Our target is 4a-hydroxytetrahydrobiopterin dehydratase from Paracoccus: MTTPDQPGGLLSEAQVQARLDGLDGWGPSADGKAIARRFNVKGYARAVELANLAAWLGNQLNHHADIRFGWGYCEVSFTSHDAGGLTERDLDGARRLNRVLAEAGTRDA

Our starting binder is this nanobody: QVQLVESGGGLVQVGGSLRLSCVVSGSSFSFSVIGWYRQAPGKRREMVADILGASFIAYAGSVKGRFTISRDNAKKTSYLQMNNVKPEDTGVYYCRLLGLGIYWGQGTQVTVSS

Predicted complex (target, then binder):
Amino acid sequence: MTTPDQPGGLLSEAQVQARLDGLDGWGPSADGKAIARRFNVKGYARAVELANLAAWLGNQLNHHADIRFGWGYCEVSFTSHDAGGLTERDLDGARRLNRVLAEAGTRDA
Amino acid sequence: QVQLVESGGGLVQVGGSLRLSCVVSGSSFSFSVIGWYRQAPGKRREMVADILGASFIAYAGSVKGRFTISRDNAKKTSYLQMNNVKPEDTGVYYCRLLGLGIYWGQGTQVTVSS
């Protein structure tokens, strides 16, 4: 028996976990309604650059992350407010951000 | 100091090809969105193409299928290959970098003649 899709594209907890298994650095929020990754970077300028990159990506995908950054870090969080939780768009955003940063040769700081 | 230097502009006949280059210095090129924008006389500057990383590319509808953006991170250079050019492609082409902030080159003129 297959589990039917949830209304509005909402992913079940099991579906989210399955996608996260292949998605380095991303984890669910405490309430399970978002996924986030905290990037450790050198200084403030690199955090701002990463924030700008993530924001640009969100505009291209028409799906925007919440972005919080400070000295030495940038945290990117995806959720689908219209669905009240996580959808494939959140996972796609995270996957694409990981891909872009791997292509750029990003190192953990 | 971030600097962007475009080259490769000039006169090109309708249906012809031209390749623009943008060399970037003073910035972390690999983490940046780099793109090409253009401005025709009397019009606003418009996006032509943007690239992030090796594989996330966006084109304006008017150039899709005709223009190709690419980047070479080792040379800190972006290229815009313009094929099958049309009169409406005439304008000043600017390289843009989104990194710590938004930075622009001085522009290179492309003129499409019949």

The site is mostly helical. The binder's CDR3 lies against target A45, V48, N52 and W56, its CDR2 reaches from target W56 across to V100 and E103, and its CDR1 meets target R46, W56 and A104. Numbering runs sequentially along each chain, with no antibody scheme.

Every structure and every change in binding here is computed, not measured. Each design edits the binder and is compared with the template, the best design so far.

## Design 1: S30N/F56M

Binder S30 rests against target A104, while F56 lies on target W56, L57, R96 and V100. With both replaced, the nanobody is predicted to bind more tightly, and this becomes our template.

N30 adds a hydrogen bond to the target's A104 backbone. Flexible M56 keeps the ring's contacts and also reaches target Q60. Either could explain the gain.

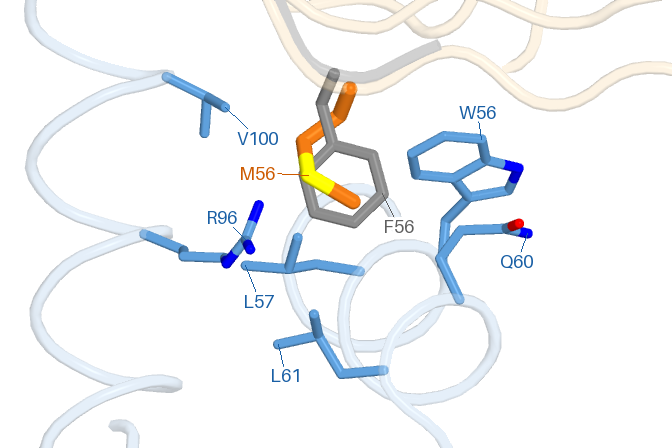
F56M near target W56, L57, Q60, R96 and V100, with the old side chain gray, the new one orange and target residues blue. Here and below, any dashes link polar atoms that lie close in one sampled model; the discussion ignores those that don't recur across predictions.

## Design 2: A54F

Binder A54 touches target E103 and hydrogen-bonds to it through the backbone. Phenylalanine here is predicted to tighten binding, so we carry it forward.

F54 has the same partner and the same bond. The ring may cover more surface, but the contacts alone do not explain the improvement.

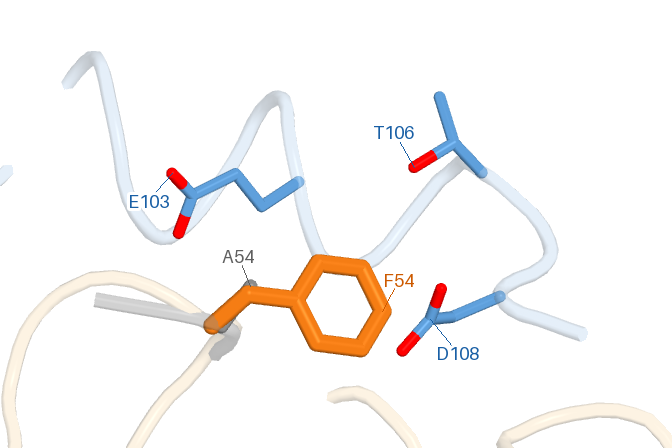
A54F beside target E103, T106 and D108.

## Design 3: S55T/G99R

Binder S55 touches target R99 and hydrogen-bonds to target E103 through both side chain and backbone. Binder G99 makes a backbone hydrogen bond to target N52. This design is predicted to bind far more weakly, and the template stays.

The new arginine forms a salt bridge with target E49, which loses its hydrogen bond to binder S28. T55 only grazes the target, and its bonds to E103 are gone. Threonine's extra methyl may spoil the geometry, though we cannot separate the edits.

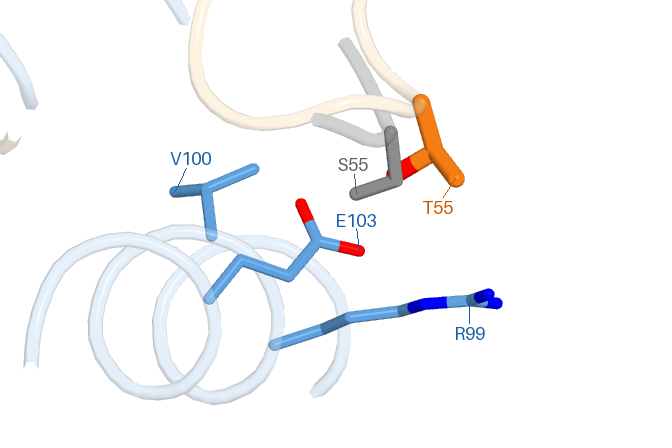
S55T among target R99, V100 and E103.

## Design 4: N30R/L98T

Binder N30 bonds to the backbone of target A104, and L98 nestles against target N52 and W56. Predicted binding is much weaker, so neither edit is kept.

R30 still touches A104 but loses the bond. T98 has no stable contact, and binder L100 loses its backbone bond to target N52. A shorter, polar residue may leave CDR3 poorly supported.

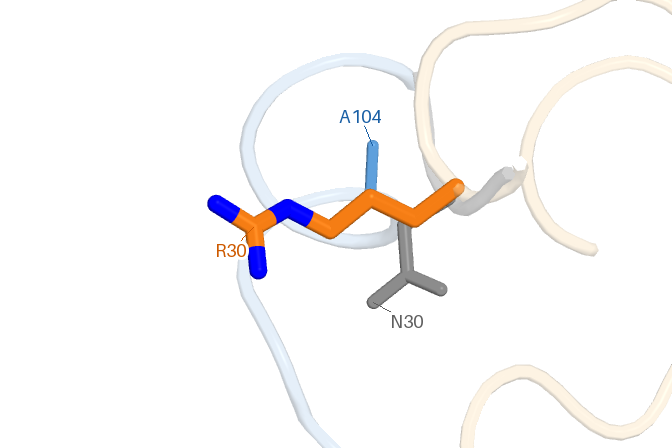
N30R next to target A104.

## Design 5: N30D/F31Y

We change binder N30, with its bond to target A104, and F31, which now leans on target L101 and A104. The pair is predicted to bind more weakly and is set aside.

Y31 keeps the same neighbours, and binder F54 gains contact with target A109. D30 loses the bond, plausibly because aspartate cannot donate to a backbone carbonyl. Tyrosine's hydroxyl could also carry a cost.

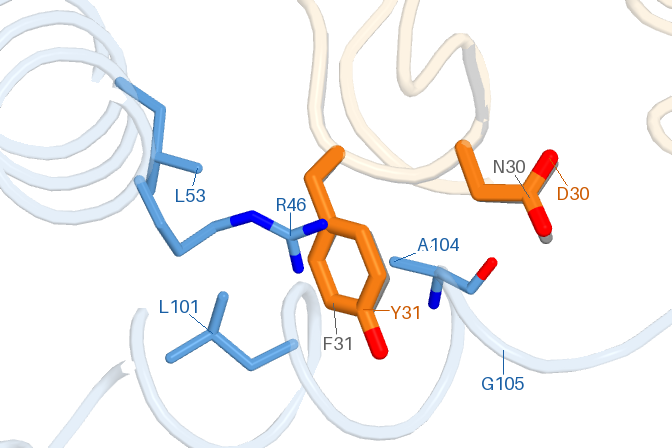
N30D/F31Y near target R46, L53, L101 and A104.

## Design 6: L52Y/L98V

Binder L52 sits against target L53, W56 and V100, and L98 against target N52 and W56. We get far weaker predicted binding and keep the template.

The complex cannot be modelled reliably, so there are no new contacts to read. Tyrosine may crowd its space, valine may fall short, or both.

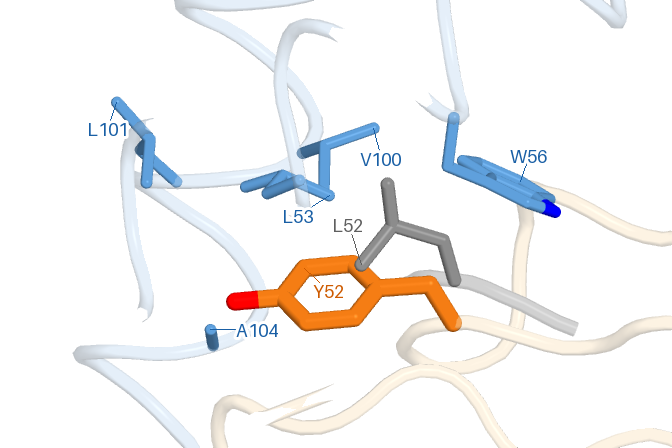
L52Y with target L53, W56, V100 and A104.

## Design 7: N30S/F54I

Binder N30 hydrogen-bonds to target A104, and F54 touches and bonds to target E103. This combination is predicted to bind more weakly, and we drop it.

S30 loses its bond. I54 preserves the E103 contacts, although binder S55 slips away from target R99. Losing the amide or the ring could be responsible.

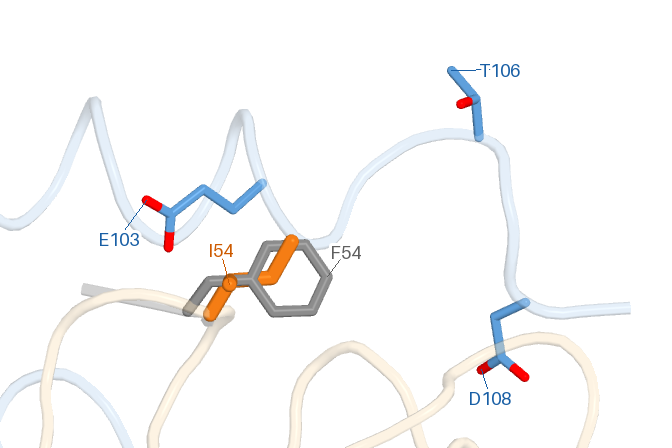
F54I beside target E103, T106 and D108.

## Design 8: L100F

Binder L100 covers target A45 and V48, and its backbone bonds to target N52. Predicted binding is essentially unchanged, so leucine stays.

F100 reproduces those contacts. This small hydrophobic patch seems to accept a ring without rewarding it.

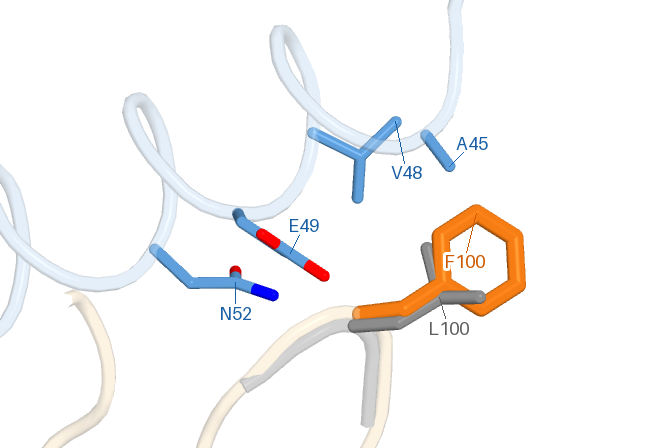
L100F against target A45, V48, E49 and N52.

## Design 9: L52M/L100F

Now the edit over target A45 and V48 joins one at binder L52, which touches target L53, W56 and V100. The design is predicted to bind about as tightly as the template, which we retain.

Both new residues keep the old partners, and binder D50 gains a hydrogen bond to target W56. Methionine appears to be an adequate stand-in for leucine.

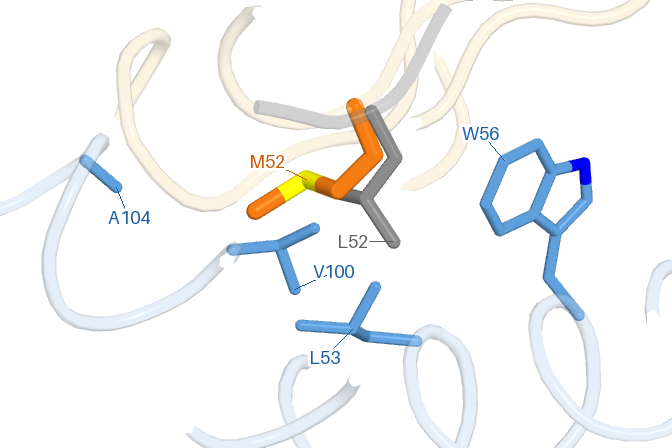
L52M among target L53, W56, V100 and A104.

## Design 10: S55Y

Binder S55 touches target R99 and hydrogen-bonds to target E103. With tyrosine, the nanobody is predicted to bind much more weakly, so serine remains.

Y55 still meets R99, but the E103 bonds vanish, and binder M56 loses target Q60. Together with threonine, this suggests that keeping those bonds takes a small, precisely placed hydroxyl.

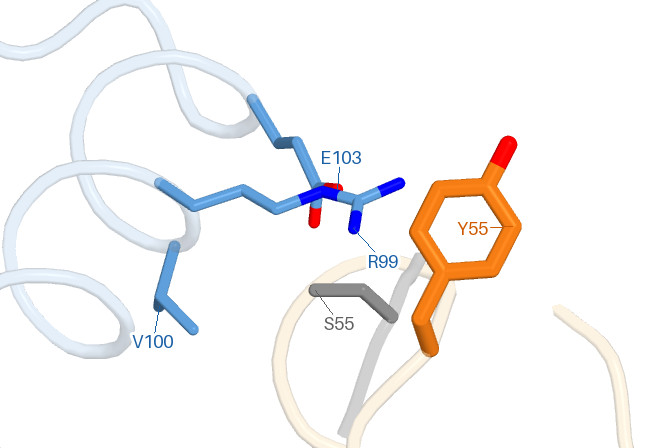
S55Y near target R99, V100 and E103.

## Design 11: V33D/L100G

Binder V33 touches target W56, while L100 covers target A45 and V48. Predicted binding weakens sharply, and both edits are discarded.

No trustworthy complex emerges. Aspartate would put a charge against the tryptophan, and glycine would uncover a hydrophobic patch. Either might do the damage.

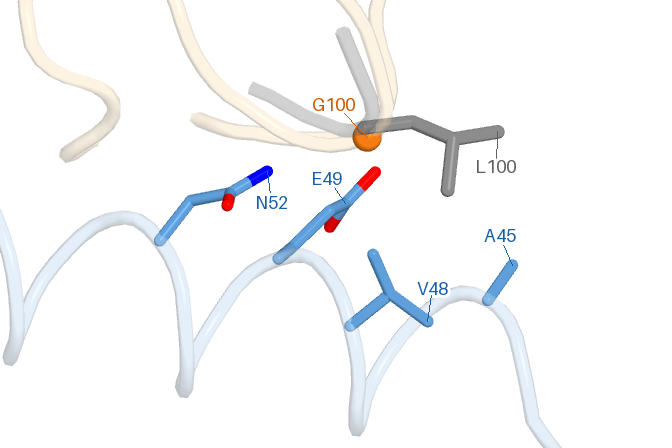
L100G laid onto the template's pose, with target A45, V48, E49 and N52.

## Design 12: L98S

Binder L98, against target N52 and W56, now changes alone. The result is predicted to bind far more weakly, and the template stands.

Its placement on the target is uncertain, but this time one edit is responsible. Like the threonine and valine designs, it suggests that leucine's hydrophobic reach matters here.

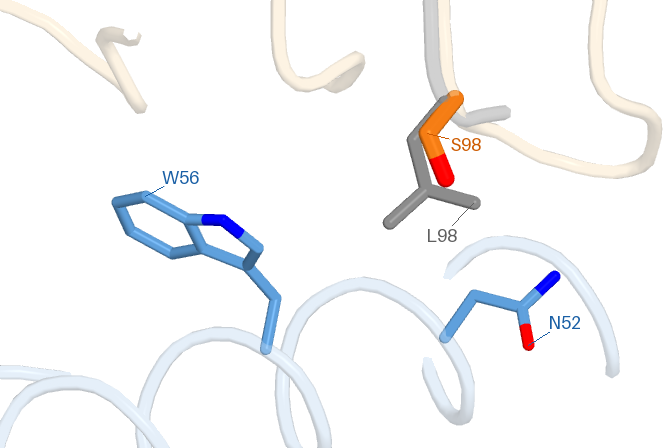
L98S laid onto the template's pose, with target N52 and W56.

## Design 13: N30M/L100F

Binder N30 bonds to target A104, and L100 lies over target A45 and V48. The prediction is weaker binding, so we keep neither edit.

F100 preserves its contacts, while M30 touches A104 without the hydrogen bond. Since L100F alone was neutral, N30M is the likely cause.

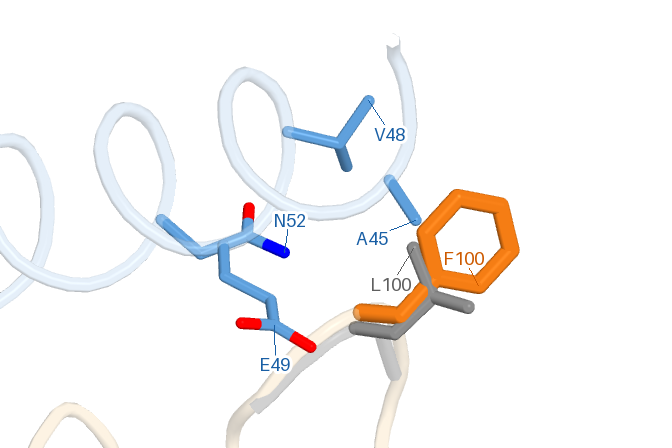
L100F over target A45, V48, E49 and N52.

## Design 14: L52A/G99L

Binder L52 touches target L53, W56 and V100, and G99 offers a backbone bond to target N52. This design is predicted to bind more tightly and becomes the template.

A52 gives up L53 but keeps the others. L99 keeps the backbone bond and lies against target E49. Binder S28 loses its bond to E49, and M56 loses target R96. Leucine may add useful buried surface, or alanine may ease crowding, but neither is tested alone.

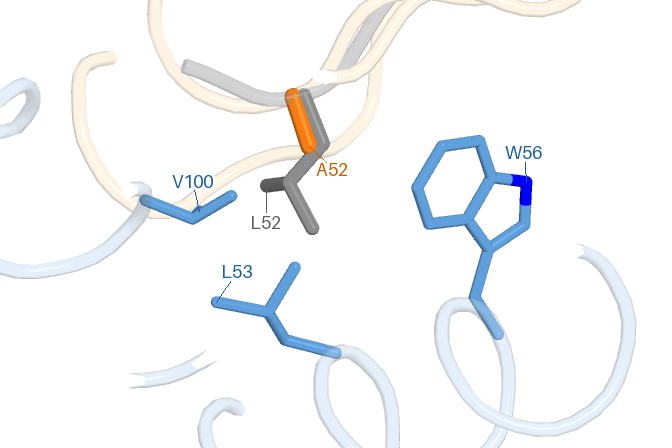
L52A beside target L53, W56 and V100.

## Design 15: D50S

Binder D50 rests against target W56. Serine is predicted to weaken binding greatly, so aspartate stays.

S50 makes only glancing contact with target W56 and Q60. It may be too short to support the tryptophan.

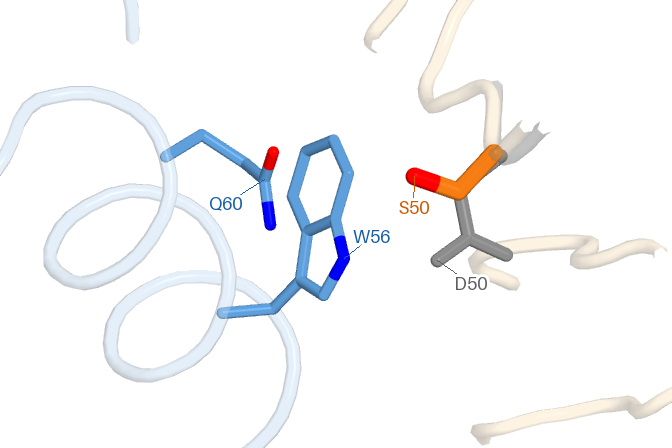
D50S near target W56 and Q60.

## Design 16: D50W

We again replace binder D50, the neighbour of target W56. This design too is predicted to bind far more weakly, leaving the template in place.

W50 still touches W56, and binder F54 gains target D108, so the contacts do not explain the loss. With smaller and larger residues both faring poorly, aspartate's size or charge probably matters.

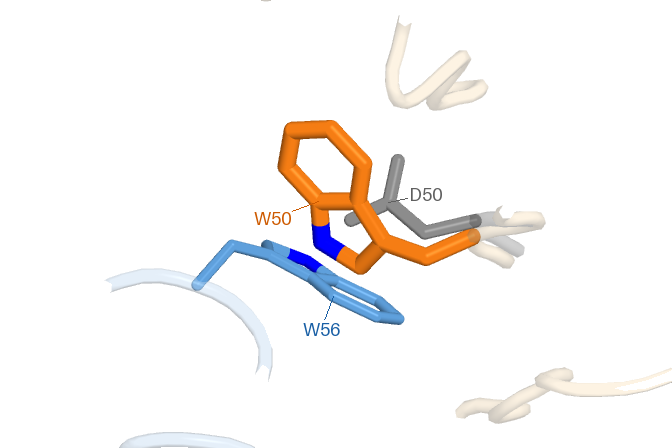
D50W against target W56.

## What this target wants

The best overall is design 14, carrying S30N/L52A/A54F/F56M/G99L: QVQLVESGGGLVQVGGSLRLSCVVSGSSFNFSVIGWYRQAPGKRREMVADIAGFSMIAYAGSVKGRFTISRDNAKKTSYLQMNNVKPEDTGVYYCRLLLLGIYWGQGTQVTVSS

It is predicted to bind far more tightly than the start, with a confidently modelled interface.

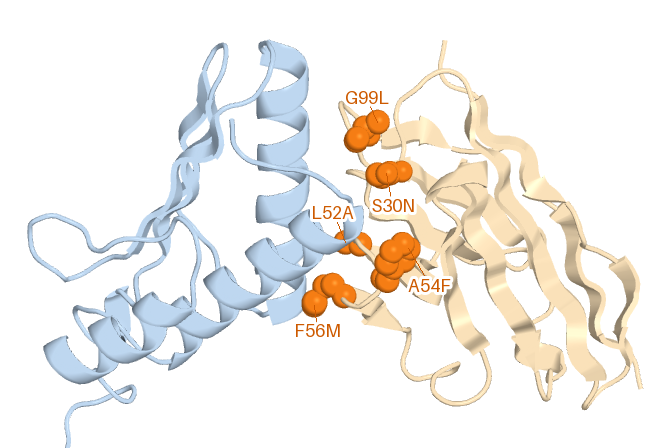
The final complex, with the target pale blue, the binder pale orange and side chains that differ from the start as orange spheres.

The predictions favor a close fit around target W56, supplied by binder V33, D50, A52, M56 and L98. Keep leucine at 98 and aspartate at 50. Alanine, leucine and methionine all appear workable at 52.

They also favor specific hydrogen bonds: binder N30 to the target's A104 backbone, S55 and the F54 backbone to target E103, and the backbones of binder 99 and 100 to target N52. Around these go hydrophobic side chains: phenylalanine at binder 31 and 54, leucine at 99, and leucine or phenylalanine at 100.

They argue against shortening binder 98, enlarging 55, or replacing D50 or N30. Tyrosine at 31 or 52, aspartate at 33, arginine at 99 and glycine at 100 also look risky, although each appears only alongside another edit.